Recognition of a DUF2158 protein by a minibinder

The surface covered by this 74-residue minibinder comprised a short helix bearing aromatic side chains, a neighbouring strand and acidic loops. It belonged to a DUF2158 domain-containing protein from Pseudomonadaceae. All structures and binding effects described here were computed, and none was measured.

Target sequence: MKYKNGEEVKVGDQVKLGSGDAGMVVGVIDTNSFARDYSAEEWAYLKTGLLILANDSALLHYPELDEDVELIARSV

Starting binder: SNFEPVGDPLPGLSPAELRKIVADLVEEAQKRGMYFGSKIKGDGIYMKIKRSPSPEAERRFREEVVPRIIAKYQ

This is the structural model for those sequences.
């Protein structure tokens, strides 16, 4: 799973959403990668995609990478 | 293209049940050639349809499919 710019999506990435709001990638379901406090068992129902915790505490799920999601910063 | 509510808030359902509704909706949308992003905030579920075969398919999904799936959890 890759951003529009070709970089691979990773847990911990800071992203800009289509609304203009910011968020953090907390799960990449396809590769079973989750941030602390997010468990694969809890999220297996979604099967594929990306979990983003928005700054307003909303939890977003995209089954595929949405073109509106853009990398702002990477913690690495 | 904003997230729109899929219905009234669902305060009687657990976080796990809200997630399962989203999973059922995703599965059903895939069968119909549709793709959407979802958002859970509090006891509400929101959907932003990104691709669909037609405006009629989108309307039918929101008005007929969504209520049917939610009813399974009530």
């Amino acid at each position: 799973m890759k951003y529009k710019n070709g970089e691979e999506v990773k847990v911990g990435d800071q992203v800009k959403l289509g609304s203009g709001d910011a968020g953090m990638v907390v799960g990449v379901i396809d590769t079973n990668s989750f941030a602390r406090d997010y468990s694969a068992e809890e999220w297996a129902y979604l099967k594929t995609g990306l979990l983003i915790l928005a700054n307003d505490s909303a939890l977003l799920h995209y089954p595929e990478l949405d073109e509106d999601v853009e990398l702002i910063a990477r913690s690495v | 293209s904003n997230f729109e509510p899929v219905g009234d808030p669902l305060p009687g359902l657990s976080p796990a049940e809200l997630r399962k509704i989203v999973a059922d909706l995703v599965e059903e949308a895939q069968k119909r050639g549709m793709y959407f992003g979802s958002k859970i905030k509090g006891d509400g579920i929101y959907m932003k349809i990104k691709r669909s075969p037609s405006p009629e398919a989108e309307r039918r999904f929101r008005e007929e499919v969504v209520p049917r799936i939610i009813a399974k959890y009530q």

The binder's first helix lay against target residues E42, W43, Y45 and L46. Its first strand paired with the target's backbone at L59 and H61, and its second presented positive charges to the target's E64, D66 and D68. Each mutation was made in, and compared with, the best design so far, called the template.

Trial 1. The R19Q variant was predicted to bind about as tightly as the template. In the binder's first helix, arginine had formed a salt bridge with target E42, hydrogen-bonded to its backbone and rested against both it and W43. Glutamine kept only the W43 contact, and binder K20 parted from target Y45, suggesting that the lost interactions contributed little net binding.

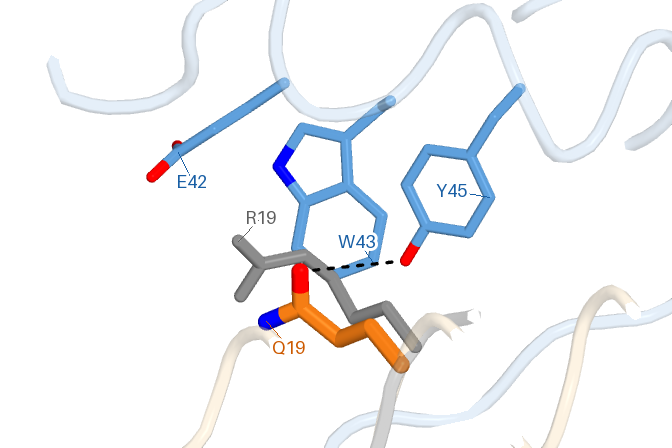
R19Q beside target E42, W43 and Y45, with the old side chain gray, the new one orange and target residues blue. In every panel, a dashed line is a polar contact in that particular model; the text goes by what most predictions agree on, which may be fewer bonds.

Trial 2. For I40T, binding was expected to fall sharply. I40, in the binder's first strand, had shared a backbone hydrogen bond with target L59, whereas the variant could not be placed reliably. Threonine offers the same backbone groups, so the larger, nonpolar isoleucine side chain may have helped hold the strand in position.

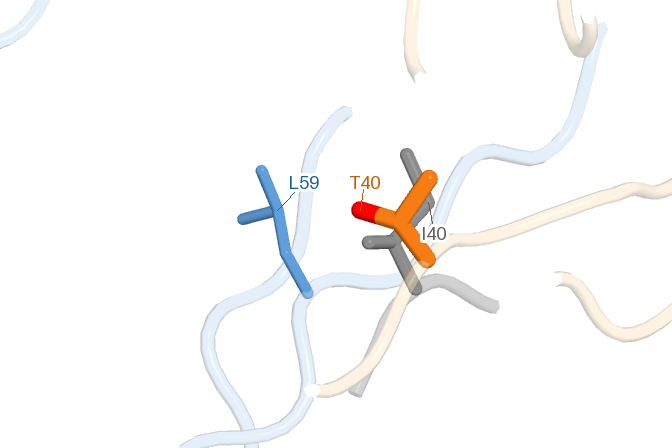
I40T near target L59, with the variant laid onto the earlier design's pose.

Trial 3. Under A16I, predicted binding was essentially unaffected. Alanine, in the binder's first helix, had made no lasting contact with the target, and isoleucine only grazed target Y45, probably burying too little surface to matter.

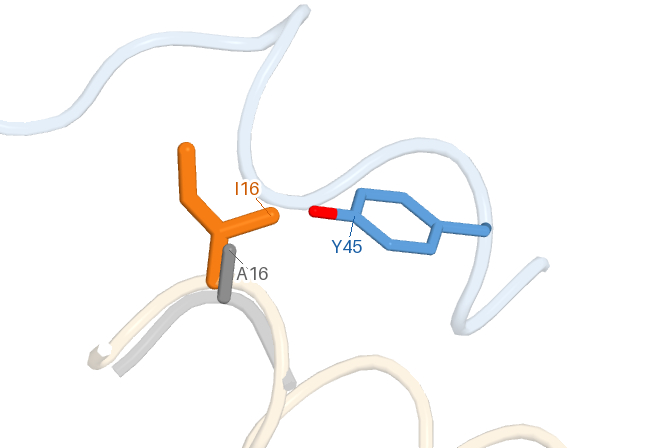
A16I beside target Y45.

Trial 4. Introduced into the template, S38T preserved modelled binding. Threonine retained serine's backbone hydrogen bond from the first strand to target H61, and binder R19 gained a backbone hydrogen bond to target Y45. The extra methyl group appeared to be accommodated without benefit.

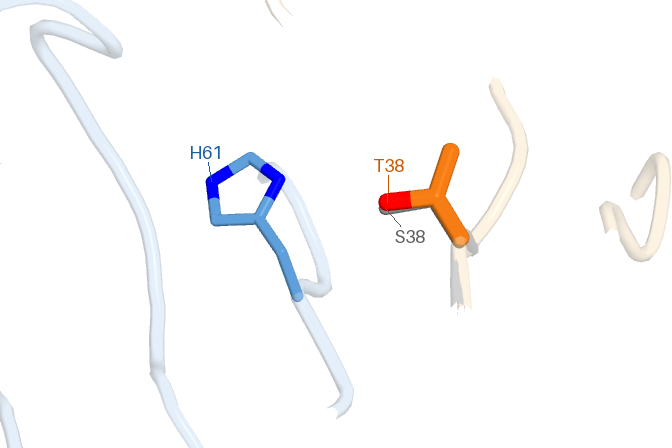
S38T beside target H61.

Trial 5. The complex with the R51K variant was computed to be about as tight as the template's. Arginine had reached from the binder's second strand to form a salt bridge with target E64, while lysine found no steady partner. That charge pair was apparently dispensable, as is common where water competes for both groups.

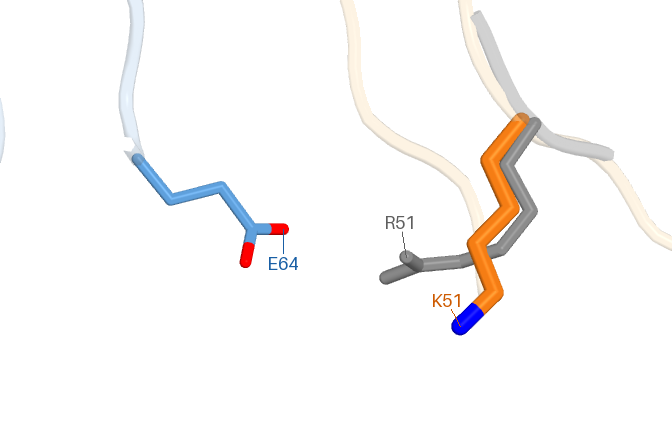
R51K and target E64.

Trial 6. For K41V, the prediction was weaker binding. Lysine, in the binder's first strand, had formed a salt bridge with target D56 and lain against target A58. The variant had no dependable bound arrangement, leaving the cause uncertain, although short, branched valine may have lacked the reach to cover this patch.

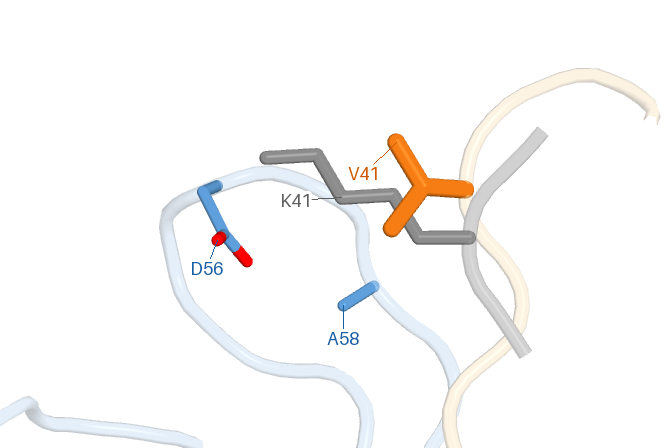
K41V with target D56 and A58.

Trial 7. Under R19K, computed binding hardly changed. Lysine kept the salt bridge to target E42 and the packing against E42 and W43. It gave up the hydrogen bond to the E42 backbone but gained packing and a backbone hydrogen bond at target Y45. The two long, positive side chains seemed interchangeable here.

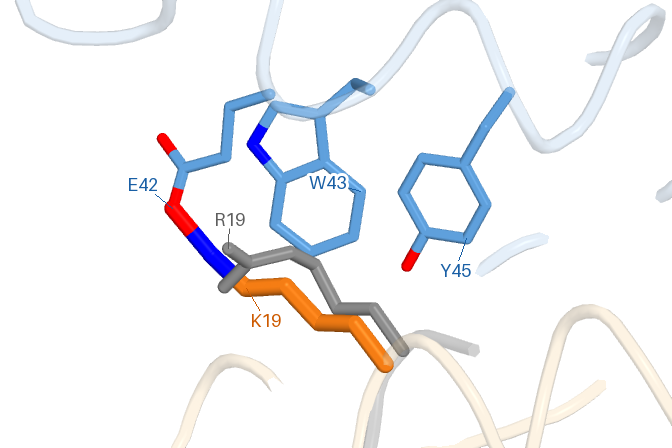
R19K near target E42, W43 and Y45.

Trial 8. Engineered into the template, R19M tightened predicted binding and was carried forward. Methionine abandoned arginine's interactions with target E42, kept contact with W43 and settled among the target's Y45, L46, L59 and H61. Binder A16 also gained contact with target W43 and a backbone hydrogen bond to Y45. A flexible, nonpolar side chain probably suited this largely hydrophobic pocket better than the polar ends of arginine, lysine or glutamine.

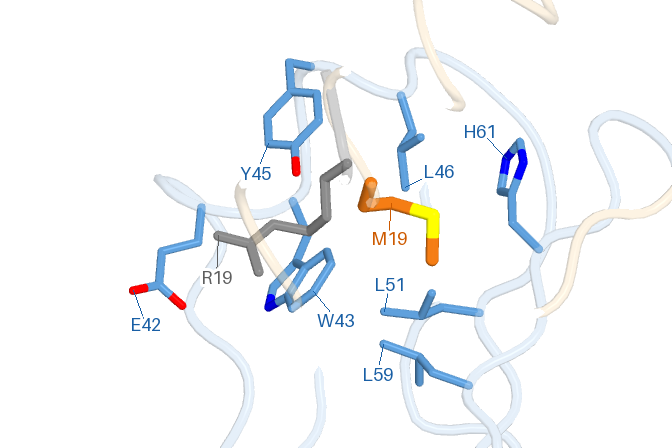
R19M among target E42, W43, Y45, L46, L51, L59 and H61.

Trial 9. The F3K variant was predicted to bind less tightly than the template, which now contained M19. Phenylalanine, in the binder's opening loop, had rested on target L60, and lysine instead hydrogen-bonded to target Y62. Binder S38 gained a hydrogen bond to the backbone of target H61, while binder A16 lost its bond to target Y45. The new polar contacts apparently did not repay the lost hydrophobic packing.

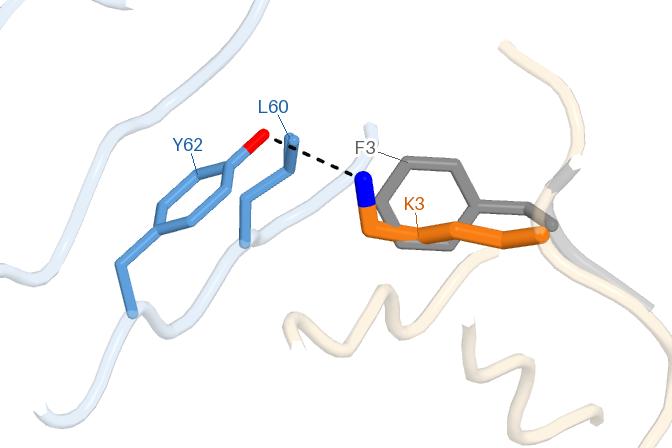
F3K beside target L60 and Y62.

Trial 10. For K20R, binding was expected to hold. Lysine, in the binder's first helix, had lain against target Y45. Arginine did likewise and added a backbone hydrogen bond to that residue, which seemed to be worth little.

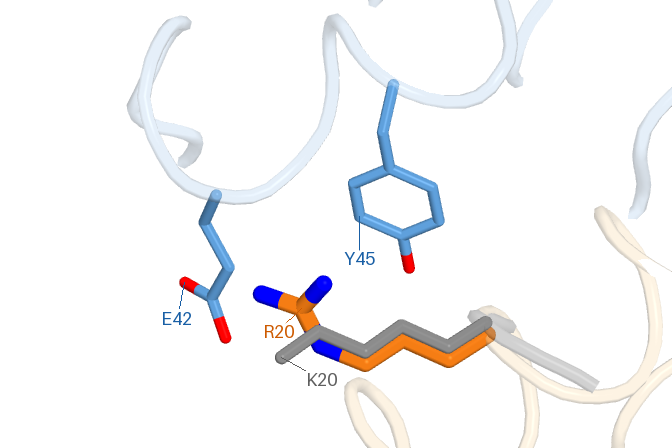
K20R near target E42 and Y45.

Trial 11. Under S38E, modelled binding was far worse. Glutamate kept the backbone pairing with target H61 and added a further hydrogen bond to it. Binder M19 gained a backbone hydrogen bond to target Y45, and binder A16 lost its packing against target W43. These contacts did not explain so large a decline; one possibility was the cost of withdrawing a charged group from water.

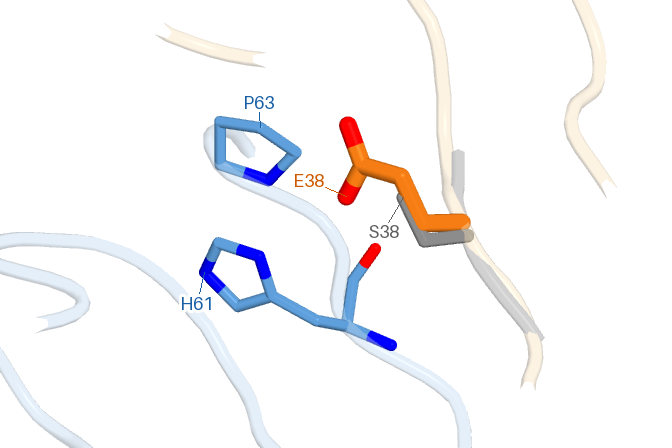
S38E with target H61 and P63.

Trial 12. Placed in the template, K20F left predicted affinity about the same. Like arginine, phenylalanine maintained the packing against target Y45 and added a backbone hydrogen bond. Charge therefore seemed unimportant here, with either a long chain or a ring able to lie against the tyrosine.

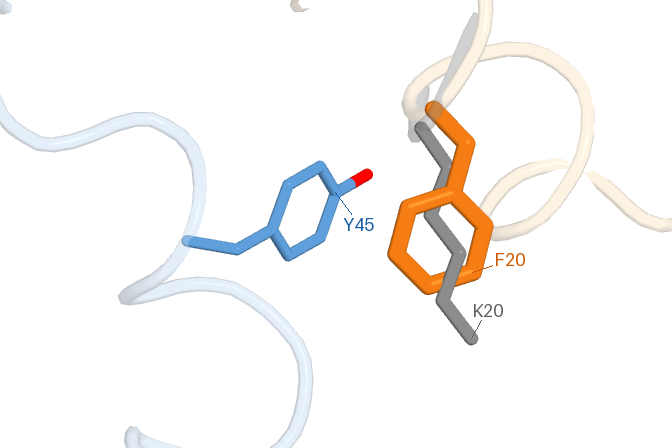
K20F beside target Y45.

Trial 13. The K41F variant was computed to bind about as well as the template. The salt bridge to target D56 disappeared, but the ring lay against both D56 and A58. Taken with the valine result on the earlier template, this suggested that reach or shape mattered more than positive charge.

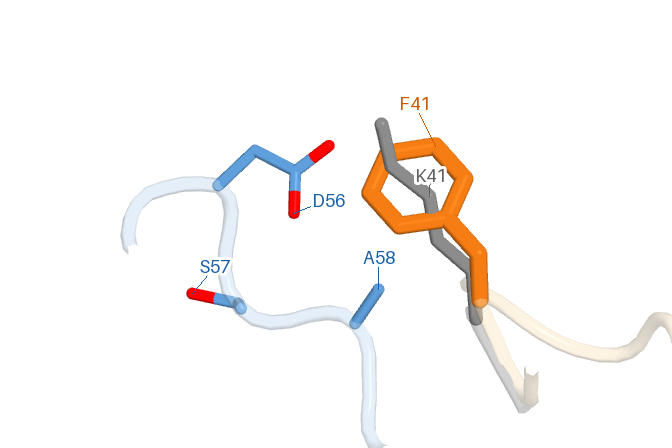
K41F near target D56, S57 and A58.

Trial 14. For S38Y, binding was expected to rise, and the mutation joined M19 in the template. Tyrosine preserved the backbone bond to target H61 and added packing against target P63. Binder K50 gained packing against target D66, and a backbone hydrogen bond to target Y45 passed from binder A16 to M19. Aromatic rings associate favorably with proline, which plausibly gave tyrosine an advantage over serine, threonine and glutamate.

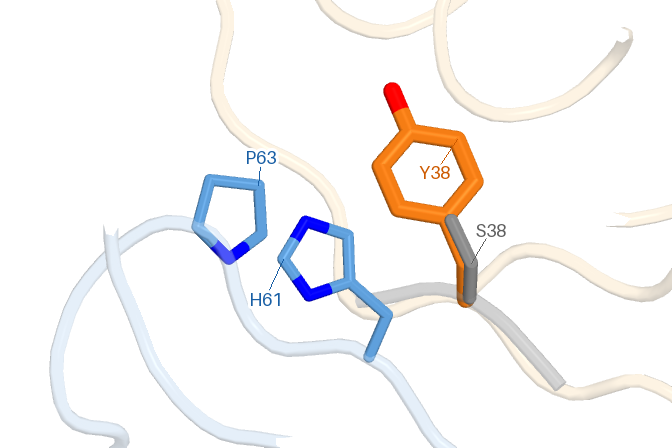
S38Y with target H61 and P63.

Trial 15. Under Y38Q, predicted binding was much poorer. Glutamine retained the backbone bond to target H61 but lost the contact with P63. Packing also lapsed between binder A16 and target W43, and between binder K50 and target D66. The result supported a role for the ring and, together with glutamate, suggested that long polar side chains fitted this site badly.

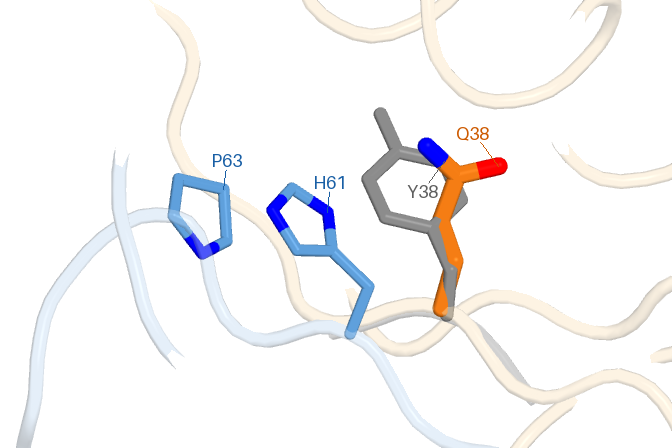
Y38Q with target H61 and P63.

Trial 16. Built into the template, K50L strengthened modelled binding and was retained. Lysine, in the binder's second strand, had formed salt bridges with target D66 and D68, and leucine kept only the packing against D66. Binder K48 acquired a salt bridge to target D66, while binder A16 lost its packing against target W43. Leucine may have covered the site at a lower cost in displaced water, with K48 taking over the charge pairing.

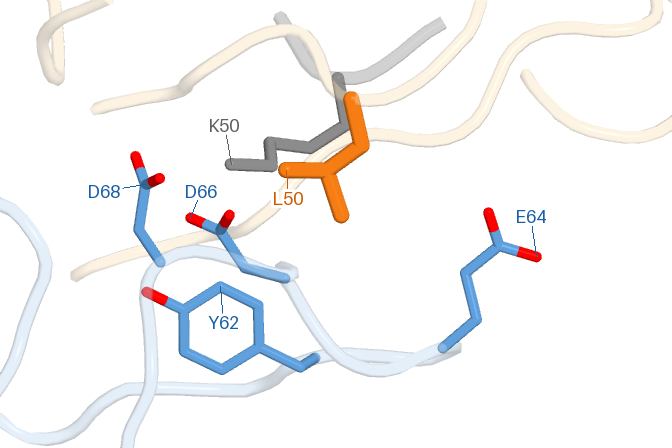
K50L near target Y62, E64, D66 and D68.

Trial 17. The complex with the A16K variant was predicted to be about as tight as the template's. Alanine had only skimmed target E42, W43 and Y45, whereas lysine lay against E42 and W43 and formed a salt bridge with E42. Binder M19 lost its backbone hydrogen bond to target Y45. The changes may have cancelled, or each may have been minor.

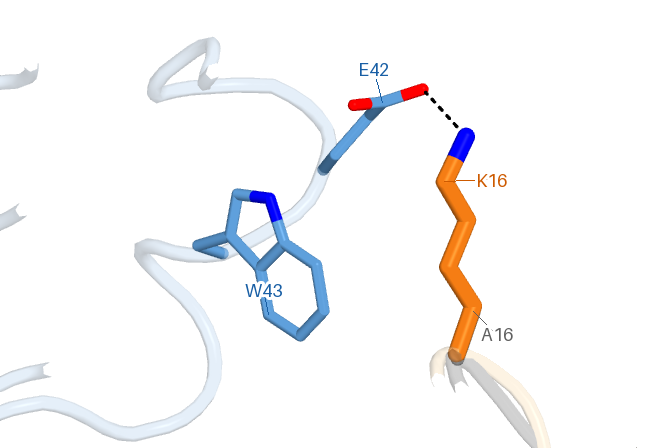
A16K beside target E42 and W43.

Trial 18. For F36Y, binding was expected to stay level. Phenylalanine, in the binder's first strand, had made only glancing contact with target H61 and P63, and tyrosine merely brushed P63. The position was probably too peripheral for an added hydroxyl to matter.

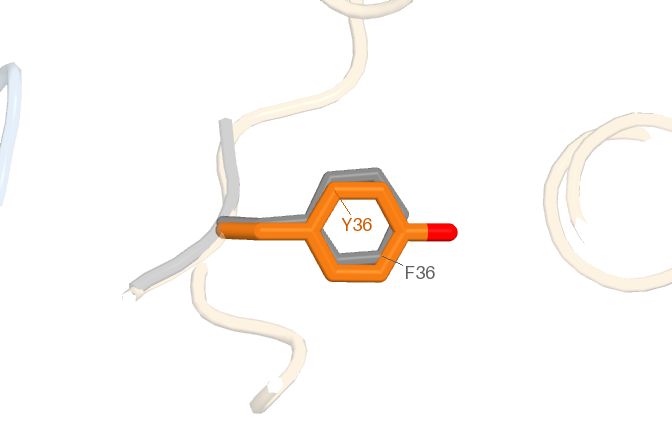
F36Y, with no target residue close enough to be drawn.

The best design combined R19M, S38Y and K50L. It was predicted to bind far better than the starting binder, and its interface was modelled with confidence.

Final binder: SNFEPVGDPLPGLSPAELMKIVADLVEEAQKRGMYFGYKIKGDGIYMKILRSPSPEAERRFREEVVPRIIAKYQ

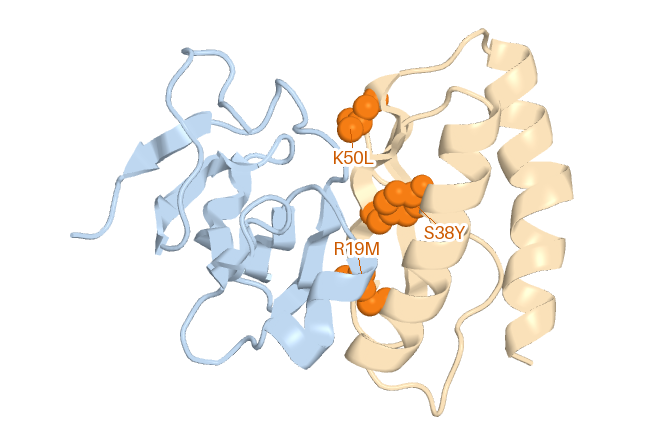
The final complex, with the target pale blue, the binder pale orange and the side chains from R19M, S38Y and K50L as orange spheres.

The predictions favored a binder that paired its strand with target L59 and H61 and surrounded that pairing with nonpolar packing. This meant a flexible hydrophobic side chain at binder position 19 for the target's W43, L46, L59 and H61, an aromatic ring at 38 for target P63, and leucine at 50, with binder K48 nearby to meet target D66 and D68. They also favored keeping the binder's F3 and I40, along with a side chain at 41 large enough to span target D56 and A58. Binder positions 16, 20, 36 and 51 tolerated the replacements tried.

The binder substitutions to avoid, on these predictions, were glutamate or glutamine at 38 and threonine at 40, followed by lysine at 3 and valine at 41. An added hydrogen bond or salt bridge was by itself a poor guide to computed affinity, and every retained mutation instead replaced a polar or charged side chain with a more hydrophobic one that lay against the target.